# A helical minibinder against a Bacteroidales DUF4488 protein

The starting design was a 71-residue minibinder that laid two helices and a loop against a DUF4488 domain-containing protein from Bacteroidales. All structures and binding outcomes described here were computed, not measured.

Target sequence: MKRFFLLLTITAMSSIACLTAQNIPERFAGIWQQKQKITEKNGSERIVHLPVWKILNKDGTFCTFLIANRKGESIITTKGTFAITDETTYVEHITGSITDPSLVNKDNIIKYTFTTDNTMTLTYRMPGAAKEAVEMWTRVKMAMPGQER

Starting binder: EIELDLDNVSPSFPFILAAYFRFEEESDDGNSDSSSIREILADVLEDMLEMKGIDPDDVDFKELYKKYLRR

Predicted structure:
């Protein structure tokens, strides 16, 4: 009797564990800053780095935060976990959000492309949105003490 | 000429703008923590406009948000 209940529990936990035990590739880990390309009236282009950051950790946790440059004040806007589902898609599971509390305990399916090792494009569609949102992100460079070559 | 569109300012701008107005309502209830958060959100919105060469004084956030809701 007890062994049958244990087997059912183990089976369900095994399915959950497979999802949560996914190894996060090193190229995802980092502090990422959102950027945007602006086309001027004369056709020239420039890159603007926005005050929007995302931290992706190797342990599968993430957060987003804003920094107001004038006063140096900051706010964590969204937090949760993420998992890589395939070569083009990852999922963010939101556990907290100041910007949209209705997203808490929901999943955000995100298409990703690494244009270089330090730049990525994220594409997603909000519920009810007519078109996809496209975000460009650059990894913040981190120089470590004693780094030489 | 580029028409001002919330997506053209930043993909994050509409979400921050919506949060700003949600905390405006809570601030009217006298919650001091909501007032501090609303000020940070406003500063970030203004920083984003300035980074795009837009004077924040030329923008009515409420009218811009109404355009977003109608999309």
């Amino acid at each position: 009797m007890k062994r049958f209940f244990l087997l059912l529990t183990i089976t369900a936990m095994s399915s959950i564990a497979c999802l949560t035990a996914q190894n996060i590739p090193e190229r995802f880990a980092g502090i990422w800053q959102q950027k945007q390309k602006i086309t001027e009236k004369n056709g020239s282009e420039r890159i603007v780095h926005l005050p929007v950051w995302k931290i992706l950790n190797k342990d599968g946790t993430f957060c987003t935060f804003l920094i107001a440059n004038r006063k140096g004040e900051s706010i964590i806007t969204t937090k949760g976990t993420f998992a890589i589902t395939d070569e083009t898609t990852y999922v963010e599971h939101i556990t907290g959000s100041i910007t949209d509390p209705s997203l808490v305990n929901k999943d955000n399916i995100i298409k990703y492309t690494f244009t270089t090792d330090n730049t990525m494009t994220l594409t997603y569609r909000m519920p009810g949105a007519a078109k996809e949102a496209v975000e460009m992100w650059t990894r913040v460079k981190m120089a470590m003490p004693g780094q030489e070559r | 000429e580029i028409e001002l569109d919330l997506d053209n300012v930043s993909p994050s701008f509409p979400f921050i703008l919506a949060a700003y107005f949600r905390f405006e309502e809570e601030s009217d209830d006298g919650n001091s923590d909501s007032s501090s958060i609303r000020e940070i959100l406003a500063d970030v919105l203004e920083d984003m406009l300035e980074m795009k060469g837009i004077d924040p004084d030329d923008v009515d956030f409420k009218e811009l948000y109404k355009k977003y809701l109608r999309r």

The binder's loop and first helix hydrogen-bonded to the target's Gln34 and Gln36. Further along that helix, Phe15, Ile16, Ala19 and Phe23 rested on the target's Met126, Leu66, Thr99 and Ile98, respectively. The second helix set Ile37, Ile40 and Val44 against a surface that included the target's Ile75, Leu66 and Ala68, while its acidic residues paired with the target's Arg70.

Each candidate was made from the best design so far, called the parent, and compared with it. Mutations always refer to the binder.

## Ser12Asp/Val44Phe

Against the parent, Ser12Asp/Val44Phe was predicted to leave a far poorer binder. Ser12, in the first helix, had hydrogen-bonded to the target's Gln34, and Val44, in the second, had sat on the target's Leu66 and Ala68. The candidate could not be placed reliably. A phenyl ring may have overfilled the space valine occupied, but the mutations were not separated.

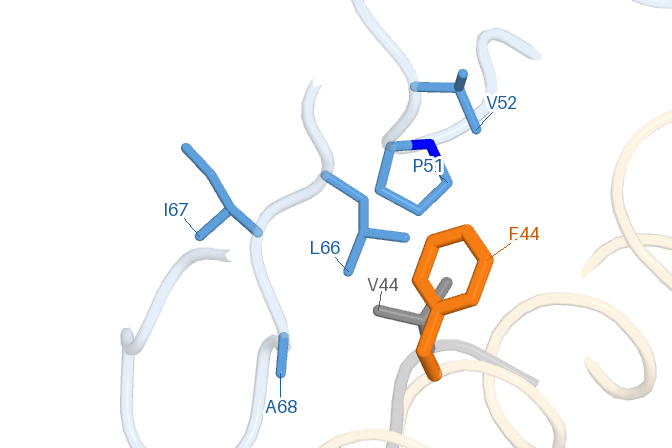
Val44Phe near the target's Leu66 and Ala68, with the old side chain gray, the new one orange and target residues blue. The close-ups each come from a single predicted structure, whose polar contacts are dashed; the text goes by what most predictions agree on, which may be fewer bonds.

## Lys52Glu

The Lys52Glu candidate was likely to bind the target more avidly than the parent. Both side chains, late in the second helix, lay against the target's Ile38, so the contacts did not explain the gain. Reversing the charge may have suited the neighborhood of the target's Arg46. This candidate became the parent.

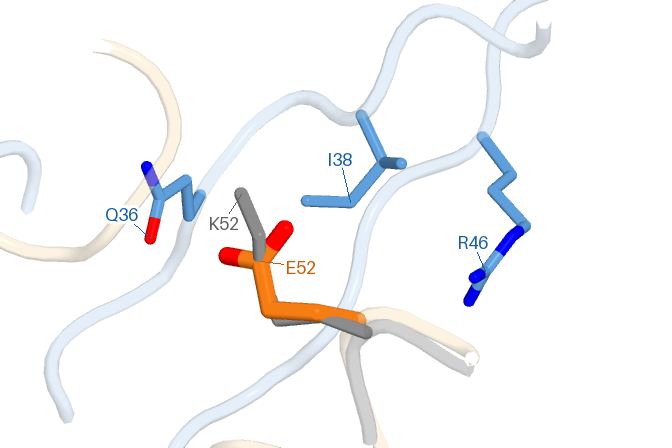
Lys52Glu with the target's Gln36, Ile38 and Arg46.

## Asp7Trp/Val44Trp/Met51Phe

The Asp7Trp/Val44Trp/Met51Phe candidate bound far worse in the prediction. In the loop, Trp7 traded a salt bridge with the target's Lys131 for packing on Lys131 and Ala133. Trp44 reached the target's Pro51 and Val52 but left Ala68, while Phe51 kept methionine's contacts. Binder Ile37 also came away from the target's Ile75, suggesting that the added bulk had shifted the second helix. The parent was kept.

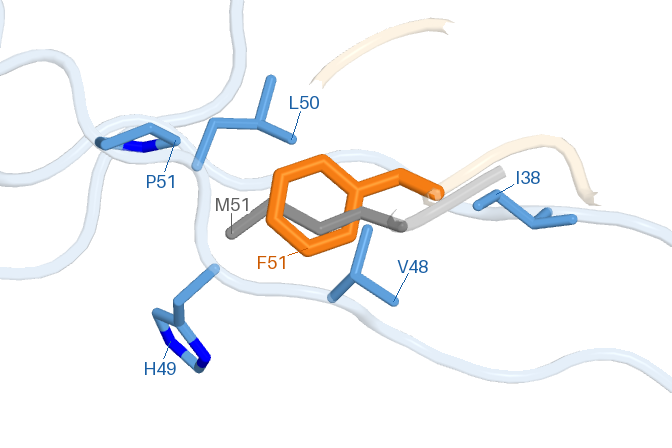
Met51Phe with the target's Val48, Leu50 and Pro51.

## Asn8Ser/Ser10Lys

When Asn8Ser/Ser10Lys was introduced, predicted binding went down sharply. Both loop residues had made backbone hydrogen bonds to the target's Gln36, and Ser10 had also bonded to Gln34. Their replacements only grazed Gln36. A long lysine probably could not reproduce serine's short-range bond, although either mutation might have unsettled the loop.

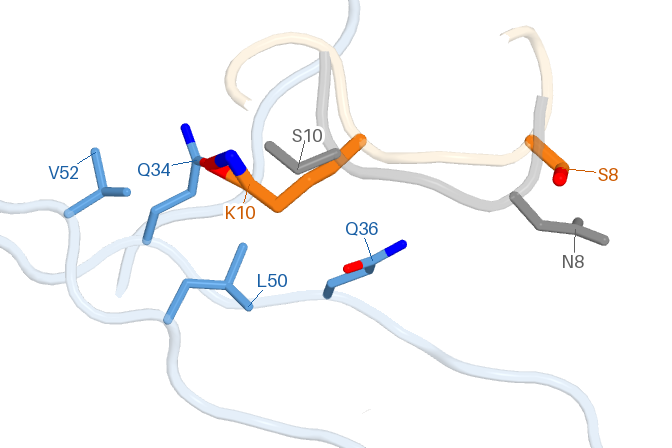
Asn8Ser/Ser10Lys near the target's Gln34 and Gln36.

## Pro11Glu

Computed affinity after Pro11Glu was essentially unchanged. The loop proline had rested on the target's Ala133 and Glu135, whereas glutamate kept only Ala133. Elsewhere, binder Ser35 gained a hydrogen bond to the target's Glu73. The proline ring appeared dispensable, but the mutation was not carried forward.

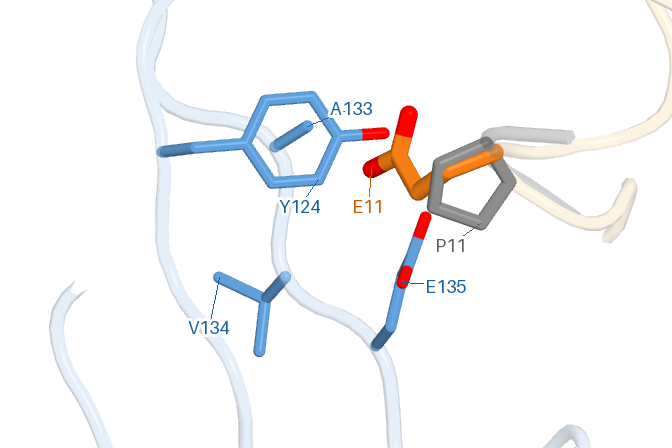
Pro11Glu with the target's Ala133 and Glu135.

## Asp43His/Asp47Met/Arg71Asn

Modelled binding with Asp43His/Asp47Met/Arg71Asn worsened greatly. In the second helix, Asp47 had hydrogen-bonded to the backbone of the target's Asn69, and Asp43 had brushed Ala68 and Arg70. The binder's terminal Arg71 had lain near the like-charged target residue Lys131. No dependable complex emerged. Removing acids beside a basic target loop, including the hydrogen-bond acceptor at binder position 47, was a plausible cause.

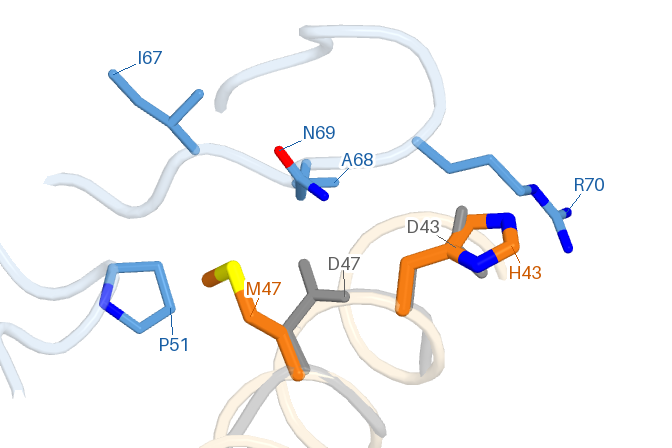
Asp43His and Asp47Met, laid onto the parent's pose, near the target's Ala68, Asn69 and Arg70.

## Pro11Trp/Ile37Tyr/Val44Ile

Pro11Trp/Ile37Tyr/Val44Ile was predicted to make the binder much poorer than its parent. Trp11 stayed on the target's Ala133 but lost Glu135. In the second helix, Tyr37 extended from the target's Ile75 to Ile98, and Ile44 added the target's Pro51 and Ile67 to valine's partners. Touching more of the target evidently did not ensure a better fit. Crowding was possible, but the contacts identified no culprit.

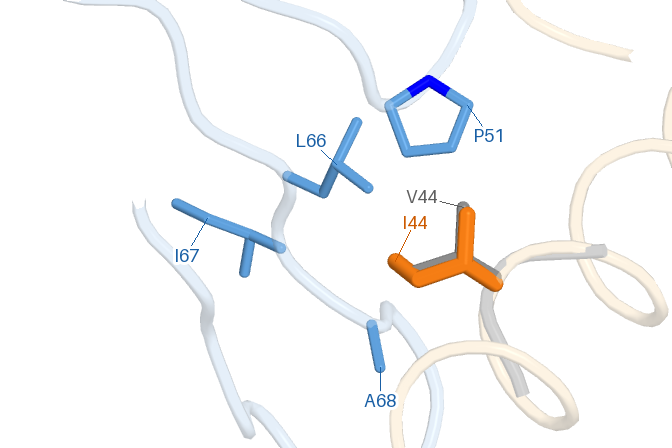
Val44Ile with the target's Pro51, Leu66, Ile67 and Ala68.

## Ile40Ala

The Ile40Ala candidate was likely to bind far less avidly than the parent. Alanine still touched the target's Glu73 and Ile75, but offered only a methyl group in place of a branched chain. The target's Ile75 also lost binder Ile37 and met Leu41 instead. Because this mutation stood alone, it showed that position 40 mattered, probably by burying nonpolar surface and seating the second helix.

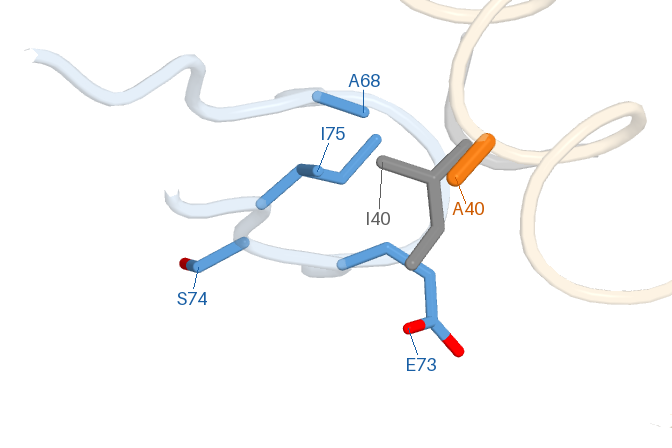
Ile40Ala with the target's Glu73 and Ile75.

## Val9Tyr/Ser10Pro

The Val9Tyr/Ser10Pro candidate bound worse in the model. Loop position 9 hardly reached the target's Gln36 with either side chain. Pro10 lay against the target's Gln36 and Leu50 but gave up serine's hydrogen bonds to Gln34 and Gln36. Proline has neither a hydroxyl nor a backbone NH, and its packing seemingly did not repay the loss. The parent was kept.

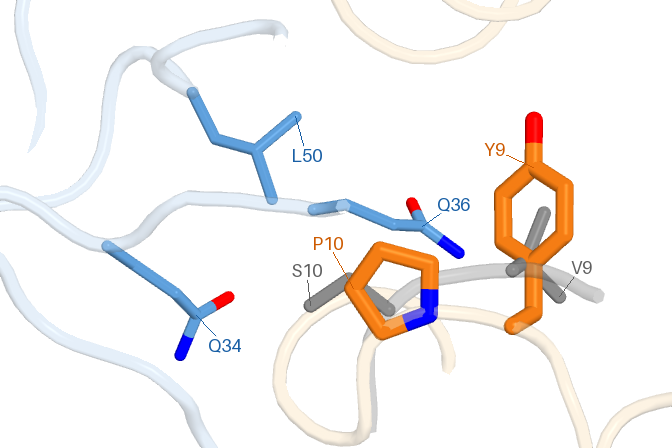
Val9Tyr/Ser10Pro near the target's Gln34, Gln36 and Leu50.

## Ile40His/Asp47Lys

With Ile40His/Asp47Lys in the binder, predicted binding fell steeply. Ile40 had covered the target's Glu73 and Ile75, and Asp47 had bonded to the Asn69 backbone. The candidate found no convincing position on the target. Either change could have been responsible, since histidine brought a polar ring to a packing site and lysine brought positive charge near the target's Arg70.

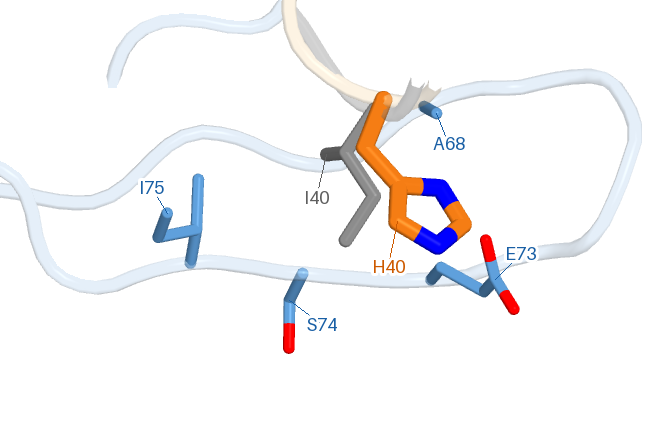
Ile40His, laid onto the parent's pose, near the target's Glu73 and Ile75.

## Ser12Gln/Ala19Val/Glu52Gln

Computed affinity after Ser12Gln/Ala19Val/Glu52Gln was greatly reduced. Gln12 left the target's Gln34 to touch Val52 and hydrogen-bond to Glu135, and binder Ser10 lost its own bond to Gln34. Val19, in the first helix, stayed on the target's Thr99. Gln52 stayed on the target's Ile38 but lacked the recently acquired negative charge. Abandoning Gln34 was the most visible change, though not a proven cause.

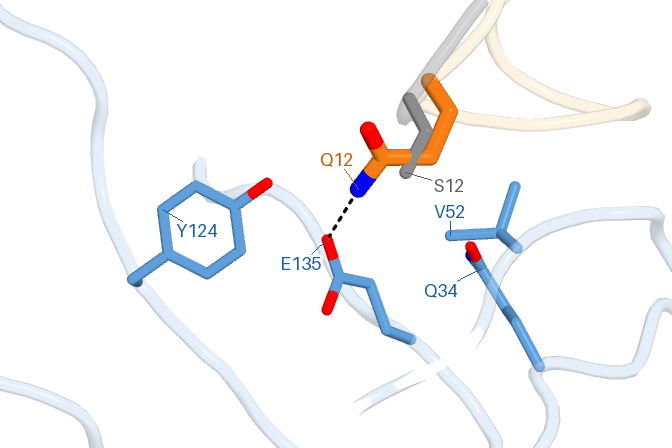
Ser12Gln with the target's Gln34, Val52 and Glu135.

## Phe23Val

Predicted binding with Phe23Val held. The first-helix phenylalanine had leaned on the target's Ile98, whereas valine made no lasting contact. Binder Ser35 again picked up a hydrogen bond to the target's Glu73. The aromatic contact thus appeared to contribute little, or to be easily offset. The parent remained in place.

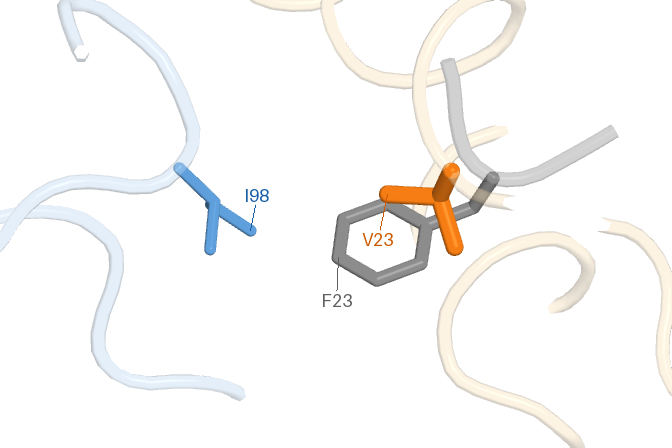
Phe23Val with the target's Ile98.

## Asn8Glu/Arg22Lys

Relative to the parent, Asn8Glu/Arg22Lys was expected to yield a far poorer binder. Glu8 preserved the loop's backbone hydrogen bond to the target's Gln36. In the first helix, Arg22 had bonded to the backbone of the target's Ile98 and rested on Pro101, and lysine sustained neither contact. This suggested a need for the reach and shape of the guanidinium group beyond its charge, although Glu8 may have contributed.

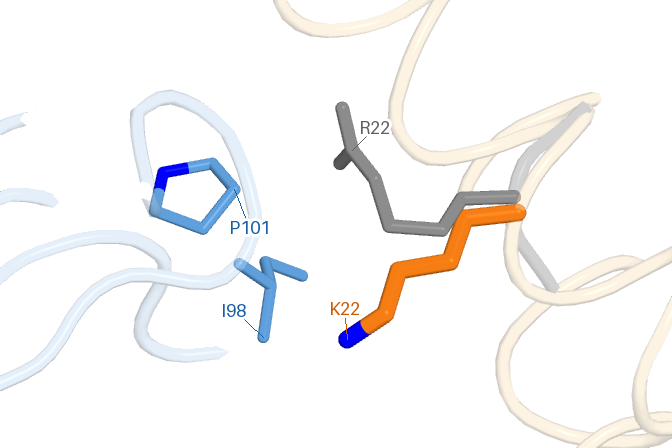
Arg22Lys with the target's Ile98 and Pro101.

## Asp7Ser/Ile16Glu

The Asp7Ser/Ile16Glu candidate was likely to bind much less avidly than the parent. Asp7 had formed a salt bridge with the target's Lys131, and Ile16 had packed from the first helix onto the target's Leu66. The model gave no trustworthy arrangement of the pair. Burying a carboxylate against leucine would be costly, and losing the salt bridge may have added to the penalty.

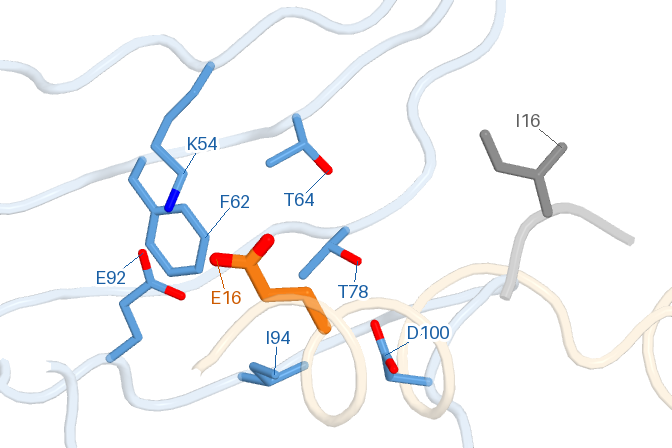
Ile16Glu, laid onto the parent's pose, with target residues including Phe62, Thr64, Thr78 and Ile94.

## Val9Phe/Asp47Glu

The Val9Phe/Asp47Glu candidate bound better in the prediction. Phe9, like valine, only skimmed the target's Gln36. Glu47 kept aspartate's packing and backbone hydrogen bond at the target's Asn69, and gained further hydrogen bonding to that residue. An extra methylene may have positioned the carboxylate better, although the credit could not be divided. Both mutations passed into the new parent.

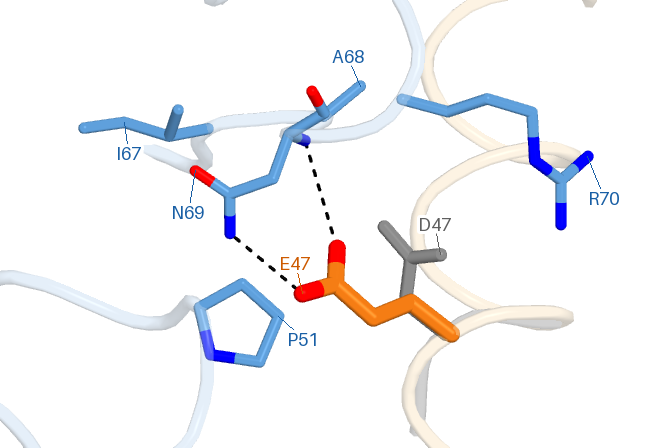
Asp47Glu with the target's Pro51, Asn69 and Arg70.

## Ser12Asp/Ser36His/Met51Leu

When Ser12Asp/Ser36His/Met51Leu was introduced, predicted binding went up. Asp12 retained the hydrogen bond to the target's Gln34 despite the like charge of nearby Glu135. In the second helix, His36 bonded to the target's Glu73, where serine had made no stable contact. Leu51 kept the backbone bond to the target's Arg46 and the packing on Val48 and Leu50, but released Pro51. Binder Asp43 gained contact with the target's Lys71, while Asn8 lost its backbone bond to the target's Gln36.

The histidine bond offered a possible explanation, though no mutation was isolated. Tolerance of Asp12 here also pointed toward Val44Phe as the liability in the earlier pairing. This candidate became the parent.

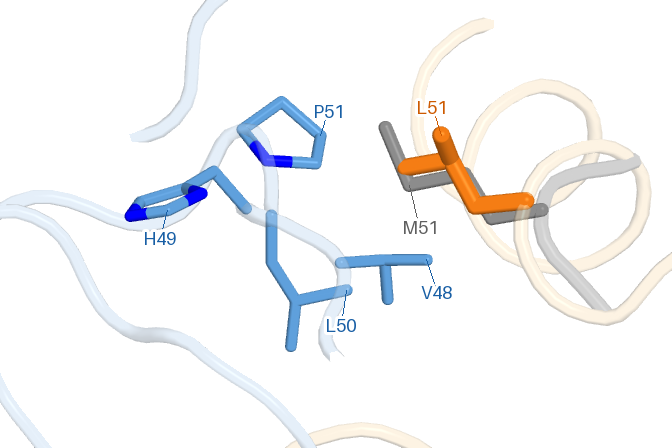
Met51Leu with the target's Val48, Leu50 and Pro51.

## The resulting design

The best design carried Val9Phe/Ser12Asp/Ser36His/Asp47Glu/Met51Leu/Lys52Glu. It was predicted to bind far better than the starting design, with a confidently modelled interface.

Final binder: EIELDLDNFSPDFPFILAAYFRFEEESDDGNSDSSHIREILADVLEEMLELEGIDPDDVDFKELYKKYLRR

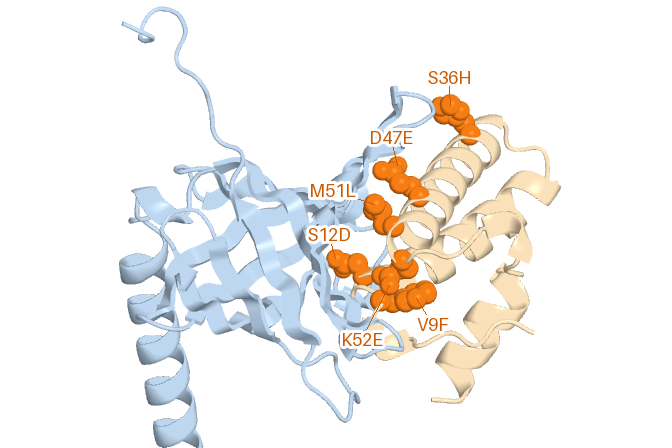
The final complex, with the target pale blue, the binder pale orange and the side chains that differ from the start as orange spheres.

## What the target wants from a binder

The predictions favored a close-fitting aliphatic center: binder Ile40 on the target's Glu73 and Ile75, and Ile16 and Val44 on the target's Leu66. Only the importance of Ile40 was isolated, but every candidate that enlarged position 44 or charged position 16 fared much worse. Leucine served at binder position 51, against the target's Val48 and Leu50.

Around this center, the predictions favored precise polar contacts. These were Ser10 and a short serine or aspartate at position 12 for the target's Gln34, Arg22 for the target's Ile98 backbone, and possibly His36 for the target's Glu73. They also favored an acidic second helix, with Glu47 at the target's Asn69, Asp43, Glu46 and Glu50 facing the target's Lys71 and Arg70, and glutamate over lysine at position 52. Binder positions 11 and 23 each tolerated a substitution.

The changes to avoid, judged mostly from combined mutations, were shrinking Ile40, crowding position 44, placing polar groups in the nonpolar center, removing the acid at position 47, and giving up the hydrogen bonds to the target's Gln34 or Ile98.